# Designing a minibinder for an Asaia fasciclin domain

A leucine on a loop between helices lies at the centre of this binding site, with aromatic and charged residues around it. It belongs to the target, a fasciclin domain-containing protein from Asaia. The binder is a helical miniprotein of 74 residues. Every structure and every effect on binding described here is predicted by computation, not measured.

Target sequence: MSSSHMYHASTKSETSSPVAYQEPPTFSFSDRPLLDNISASLELADYRKALRQSAMFARLGRNGPFTVFAIPNEPFERYAAQVPGGLMNPQNATTLRQILGYTIVRGNWSPAGLNATMKRLKSDRIALKTLGGDALTLQRDASSGQFTLVNMTGRVARIWLNGAPQSNGTLYITQDILPPRG

Starting binder: SKNEARLTIFEQMREFGRNLKSSLTFKEALKKFLKFLKKLVKKYGHKFTKEELENIIIQLTYYFIRVFLKKKAQ

The predicted pose of the binder on its target:
Amino acid sequence: MSSSHMYHASTKSETSSPVAYQEPPTFSFSDRPLLDNISASLELADYRKALRQSAMFARLGRNGPFTVFAIPNEPFERYAAQVPGGLMNPQNATTLRQILGYTIVRGNWSPAGLNATMKRLKSDRIALKTLGGDALTLQRDASSGQFTLVNMTGRVARIWLNGAPQSNGTLYITQDILPPRG
Amino acid sequence: SKNEARLTIFEQMREFGRNLKSSLTFKEALKKFLKFLKKLVKKYGHKFTKEELENIIIQLTYYFIRVFLKKKAQ
């Protein structure tokens, strides 16, 4: 990987996926807000477009802090292609908004904060209230220690444990899109 | 603006990747990528600090390598 030194080149992730080479790198500055770092990432380009099209962009610019489980291009495109007419088609605007609202949680949920809360509650699960209003379960796998997201119907998406600090929150990258239901 | 230029660069890179022929050797693909990169830097480079431009170039290069390898695996 030529000159692959990243701004926050974290080689310390204890839970980096075995397929981490295939995950897009995250280029972020801890002193900049979520929207700036999302906009500066090629690998989150589809997510950024979706945020703008759904009117979520403006919401993330106000009333932080937020925790964002951003979707990289490849899984976004895979899911979008399966939606009749395409996820970004205006006919699917309600579905798009529901998916994006489900990726955003109020509050600053750093990896350390998640682990501390799980320890305090003596639970491997935290129910997070998303911006869309639906509950998102964050679960820690007992065998690997990795965080996963579970939707309201039990569907699972994996995330990285090394959330990137932002001036107004924390940025995670998921390995798949997770709608609230289905 | 700087943000608009960055988004345009990224969209053009994604289009470049979509149009990259799977039949090309690495040398041929790299030559096309370097020509494309030179045009982007010439057109948009003045809008960025050196550090910002280096960050953009690194992201484009990583994306190029991933796209090339993915197309060869197909």

That leucine is target L42. The binder approaches it with F10 and R14 from helix 1, and with Q59 and Y63 from helix 3. Each trial makes substitutions in the incumbent, the best binder so far, and is judged against it.

## Around the target's central loop

Q: What do L7Y in helix 1 and Q59M in helix 3 do?

A: Predicted affinity is far lower. Binder L7 originally rests against target R48, while Q59 lies against target F27 and hydrogen-bonds to the backbone of A40 and L42. The variant cannot be placed reliably. Methionine lacks glutamine's amide, a plausible cost, though the bulky tyrosine may contribute.

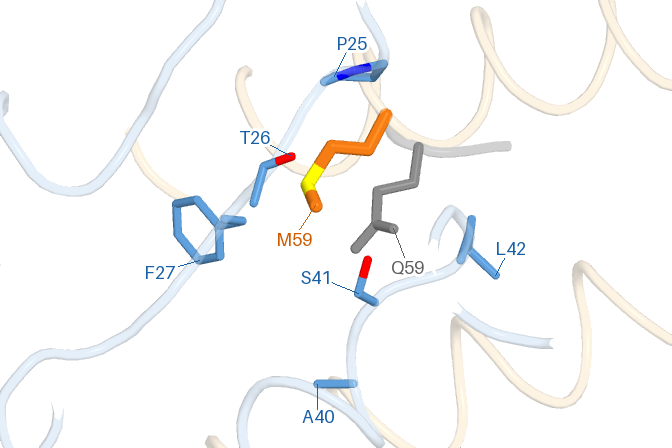
Q59M is shown with the old side chain in gray, the new one in orange, and target residues including F27, A40 and L42 in blue. In every panel, a dashed line is a polar contact in that particular model; some don't hold up in repeat predictions, and the text doesn't count them.

Q: How does the binder fare with F10W in helix 1 and E51W in helix 3?

A: It has much lower predicted affinity. F10 covers target A40, S41 and L42, whereas W10 keeps only L42. Position 51 goes from grazing target F29 to lying against F29, R32 and A40, but the binder shifts and its I58 leaves target F27. The larger rings may displace it.

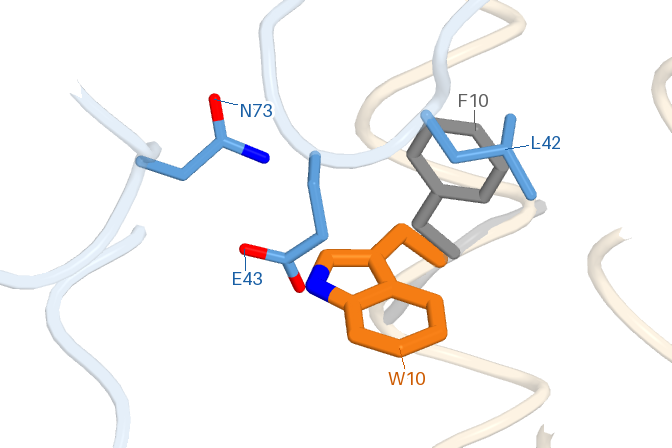
F10W appears near target L42, E43 and N73, with the old binder laid onto the new pose.

## The charged side chains

Q: What follows from R6L in helix 1 with Y63R and R66K in helix 3?

A: Predicted affinity falls sharply, and no dependable pose emerges. In the incumbent, R6 touches target A40, Y63 sits against target L42, and R66 forms salt bridges with target E43 and E74. Putting a charge beside the hydrophobic leucine could be the problem, but that substitution is not isolated.

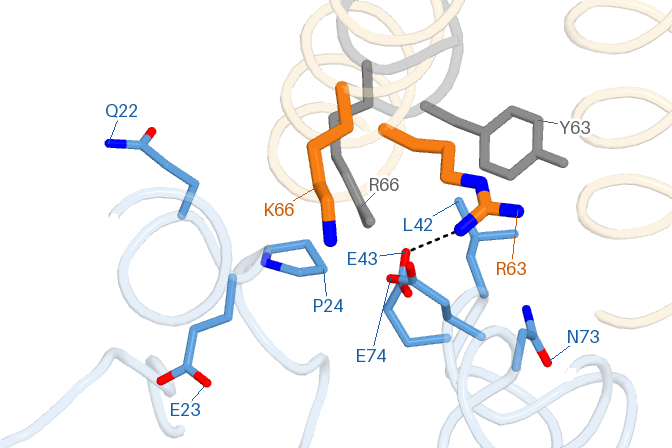
Y63R and R66K are drawn with target L42, E43 and E74.

Q: What about M13L in helix 1, plus N55L and K70H in helix 3?

A: The result is far lower predicted affinity. Position 13 loses its light touch on target L42, and position 55 moves from brushing target F27 to contacting F29. H70 meets target P18 and V19, replacing lysine's salt bridge to E74. The shifted binder gains contacts, including a bridge from E51 to target R32, but its F10 leaves A40 and S41 and its R14 leaves L42. Those central losses may outweigh the gains.

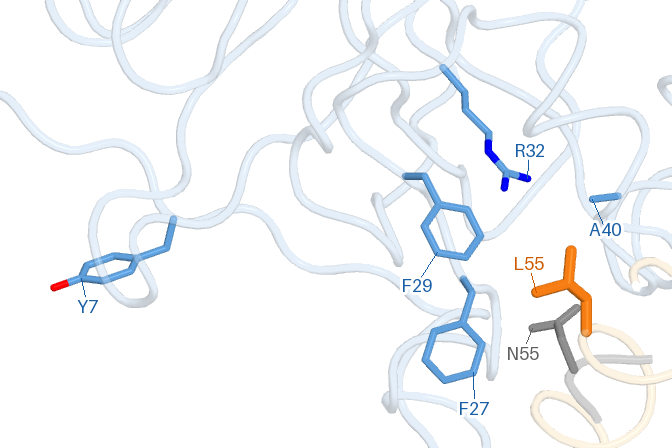
N55L is shown with target F27, F29 and R32.

Q: What happens with E11I and R14T, both in helix 1?

A: Predicted affinity is much lower. Binder E11 has no lasting contact, but R14 lies against target L42 and N73 and pairs with D46 and E77. The variant's placement is uncertain. Short, neutral threonine cannot form those salt bridges, which probably matters.

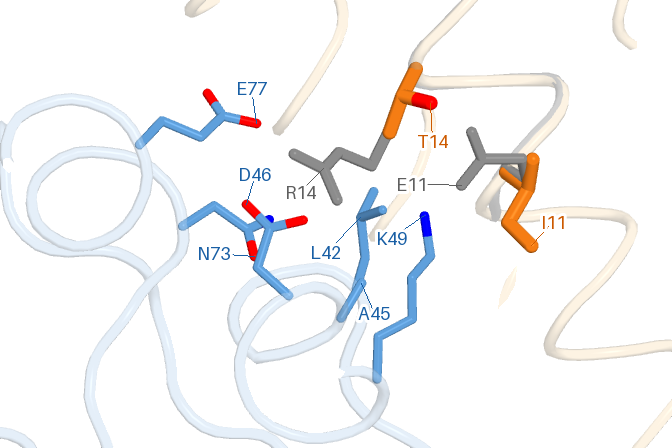
R14T and E11I are laid onto the earlier pose, near target D46, K49 and E77.

Q: And if R14T is paired with Q59N?

A: Again predicted affinity drops a long way, without a reliable pose. Besides removing the charge facing target D46 and E77, this shortens the amide side chain that reaches the backbone of target A40 and L42. Asparagine may fall short, although R14T could explain the loss alone.

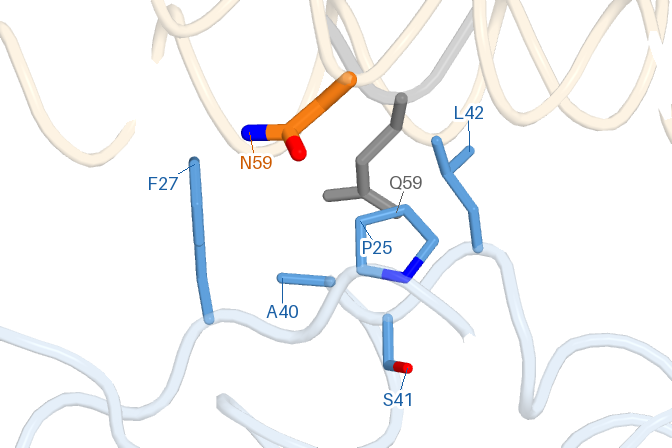
Q59N appears beside target F27, A40 and L42.

Q: How do R66K and K70Y, late in helix 3, compare?

A: Predicted affinity is about the same, and the incumbent stays. K66 retains the salt bridge to target E43, but neither position now pairs with E74, and Y70 finds no steady partner. The bridges to E74 therefore seem dispensable.

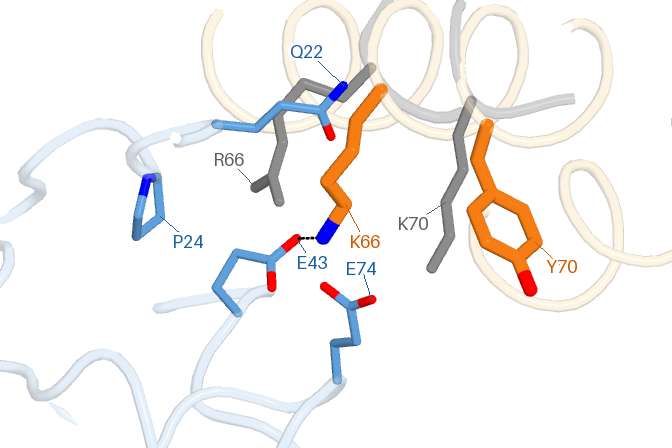
R66K and K70Y are drawn with target E43 and E74.

## The contact faces of helices 1 and 3

Q: What is the effect of R6W, F10Q and Y63K?

A: They give far lower predicted affinity. The original residues cover the target's A40 to L42 stretch, and the variant has no trustworthy placement. Replacing the rings beside L42 with polar side chains probably removes hydrophobic packing. The part played by W6 is unclear.

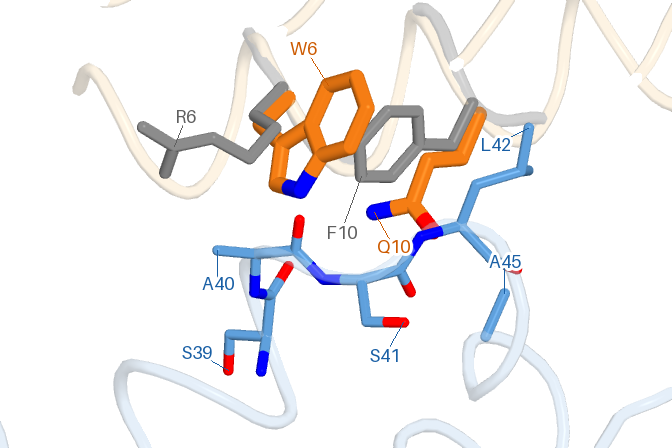
F10Q and R6W are laid onto the earlier pose, near target S39, A40 and L42.

Q: What comes of L7A in helix 1 with N55S and Y62H in helix 3?

A: Predicted affinity is higher, and all three substitutions enter the incumbent. A7 only grazes target R48, where leucine made fuller contact. S55 brushes target F27 as asparagine did, and H62 keeps a ring against target P25. Binder E52 gains contact with target R32. Smaller side chains may let the helices settle, but the contacts do not clearly explain the gain.

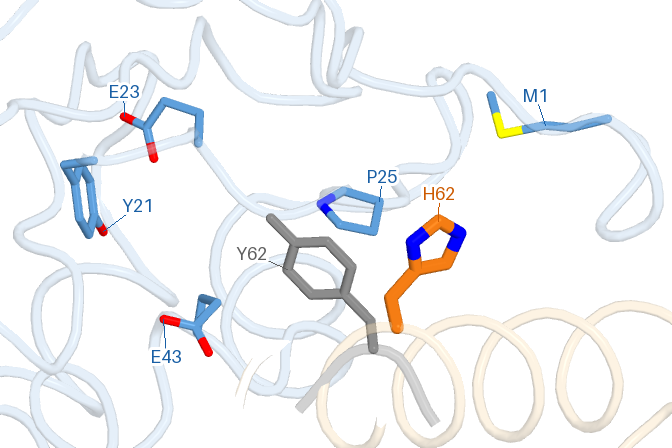
Y62H is shown with target Y21, P25 and E43.

Q: How does this incumbent respond to F10Y and R14E?

A: Its predicted affinity becomes much lower, and the pose is unresolved. Tyrosine adds a hydroxyl to the ring covering target A40, S41 and L42. Glutamate reverses the charge that pairs with target D46 and E77, so repulsion is a likely contributor.

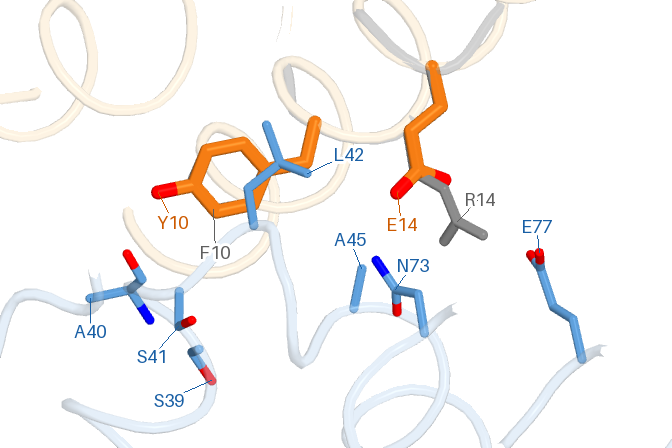
R14E and F10Y are laid onto the earlier pose, near target A40, L42 and E77.

Q: What do E4Q and F10L in helix 1 bring?

A: They bring a large fall in predicted affinity. Binder E4 forms salt bridges with target R48 and R52, which neutral glutamine cannot replace. Leucine stays hydrophobic but lacks the flat face that F10 presents to the central loop. Either could matter, as no firm pose is found.

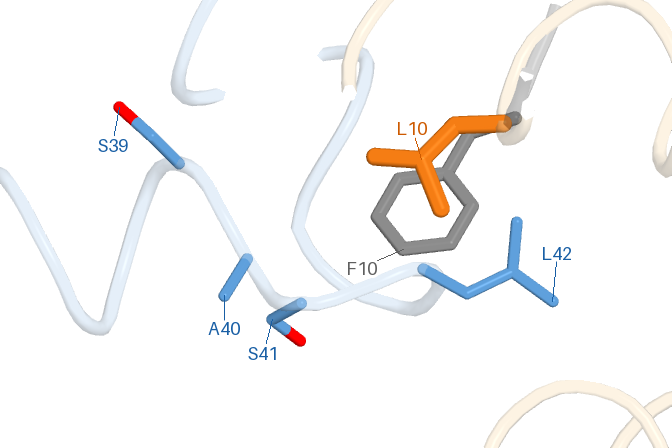
F10L appears beside target A40, S41 and L42.

Q: Suppose F10L comes with E4M and R6P instead?

A: Predicted affinity is far lower here too, with placement uncertain. The ring on the central loop and the charge facing target R48 and R52 are again removed. Proline, replacing an arginine that touches target A40, may also distort helix 1.

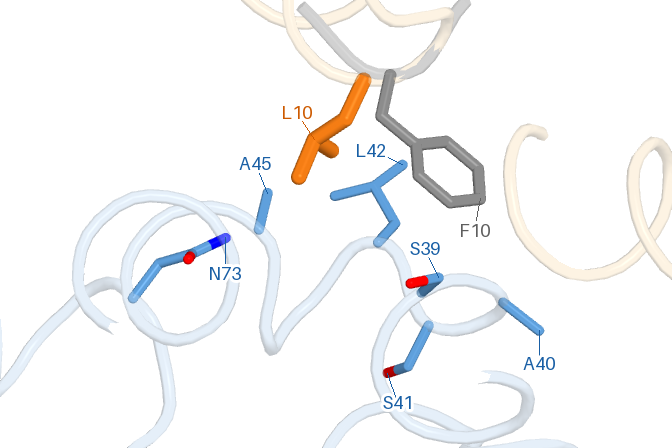
F10L is laid onto the earlier pose, near target A40, L42 and A45.

Q: Where do F10R and E51D lead?

A: They lead to much lower predicted affinity and no settled pose. Binder E51 has no steady target contact, so suspicion falls on exchanging the ring over target A40, S41 and L42 for a flexible, charged side chain.

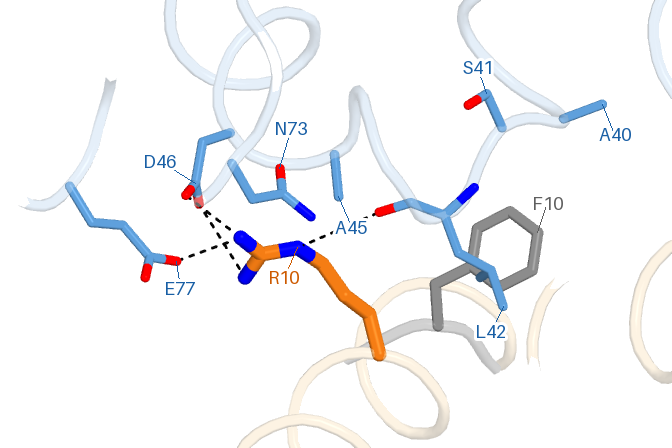
F10R is drawn with target A40, S41, L42 and D46.

## The rim near target R32 and S39

Q: What happens with R6Y in helix 1 and L60N in helix 3?

A: Predicted affinity is far higher, and both substitutions are carried forward. Binder R6 touches target A40 but sits near the similarly charged R32. Y6 removes that pairing and lies against S39 and A40. Position 60 only brushes target L42 before and after. Binder N3, A7 and R14 gain contact with target D36, R48 and A45, respectively. Less repulsion and a closer fit of helix 1 are plausible causes, though L60N may contribute.

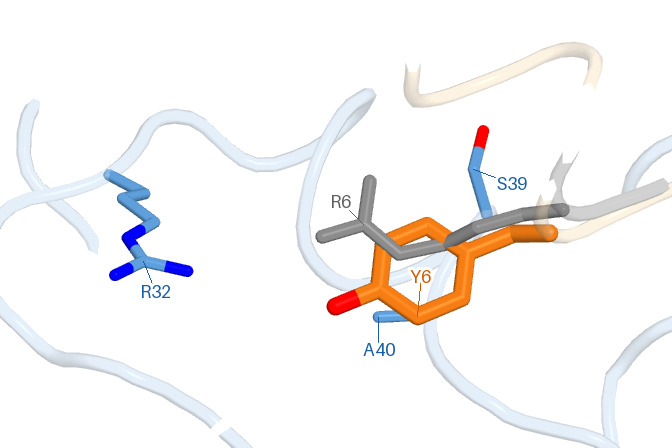
R6Y is shown with target R32, S39 and A40.

Q: How do N3Y and Y6D in helix 1 fare alongside Q59I?

A: Predicted affinity drops steeply, and the binder adopts a different pose. N3 hydrogen-bonds to target D36 and touches S39, whereas Y3 meets P18. D6 loses the contacts with target S39 and A40. I59 touches target A40 but cannot make glutamine's hydrogen bonds. These polar links may help set the binder's orientation.

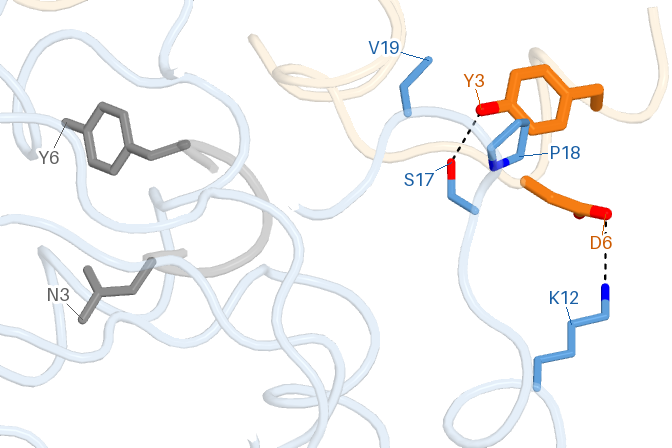
N3Y and Y6D appear near target S17, P18 and V19, with the old binder laid onto the new pose.

Q: What results from E52D and Y63F in helix 3?

A: Much lower affinity is predicted. E52 lies against target F29 and R32 and forms a salt bridge with R32, which the shorter D52 scarcely reaches. F63 still contacts target L42. The binder shifts, pulling its N3 from target D36 and its A7 from R48. Lost reach is a likely cause, though the missing hydroxyl could matter too.

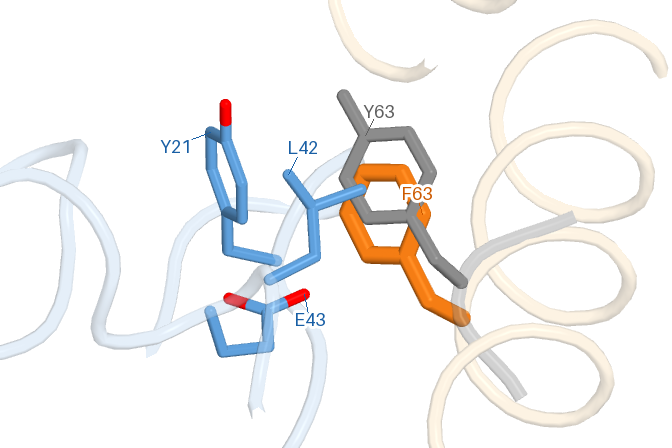
Y63F appears near target Y21, L42 and E43, with the old binder laid onto the new pose.

Q: What if E52D is combined with E4K?

A: Predicted affinity is far lower, and the variant cannot be positioned with confidence. The acid reaching target R32 is shortened, while the one pairing with target R48 and R52 becomes positive and probably repels them.

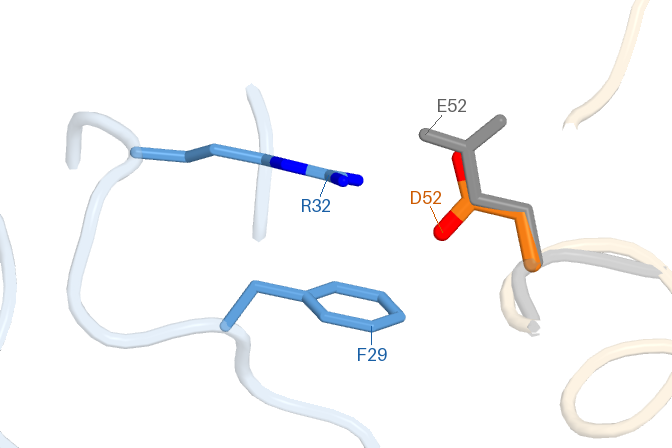
E52D is laid onto the earlier pose, beside target F29 and R32.

## The whole interface

The best design carries R6Y, L7A, N55S, L60N and Y62H. Its predicted affinity is far higher than that of the start, and its interface is modelled with confidence.

Final binder: SKNEAYATIFEQMREFGRNLKSSLTFKEALKKFLKFLKKLVKKYGHKFTKEELESIIIQNTHYFIRVFLKKKAQ

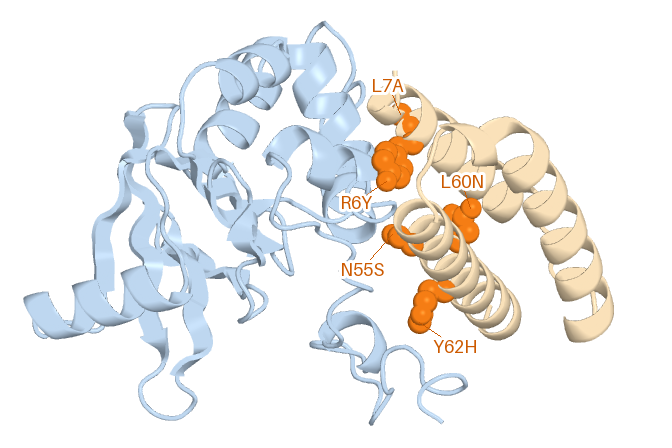
The final complex shows the target in pale blue and the binder in pale orange, with side chains that differ from the start as orange spheres.

Because substitutions always come in groups, preferences at single positions are inferences. At the centre, the predictions favor binder F10 and Y63 against target L42, with Q59 offering a long amide side chain to the loop backbone. Around them they favor complementary charges: binder E4 for target R48 and R52, R14 for D46 and E77, E52 for R32, and arginine or lysine at 66 for E43. They also favor tyrosine at 6 against target S39 and A40, introduced with N60, and the smaller A7, S55 and H62 as a set.

Designs fare worse in the predictions when they replace F10, Q59 or Y63, remove or reverse the charge at 4 or 14, or shorten E52. New contacts at the edge do not appear to compensate for moving the binder off the central loop.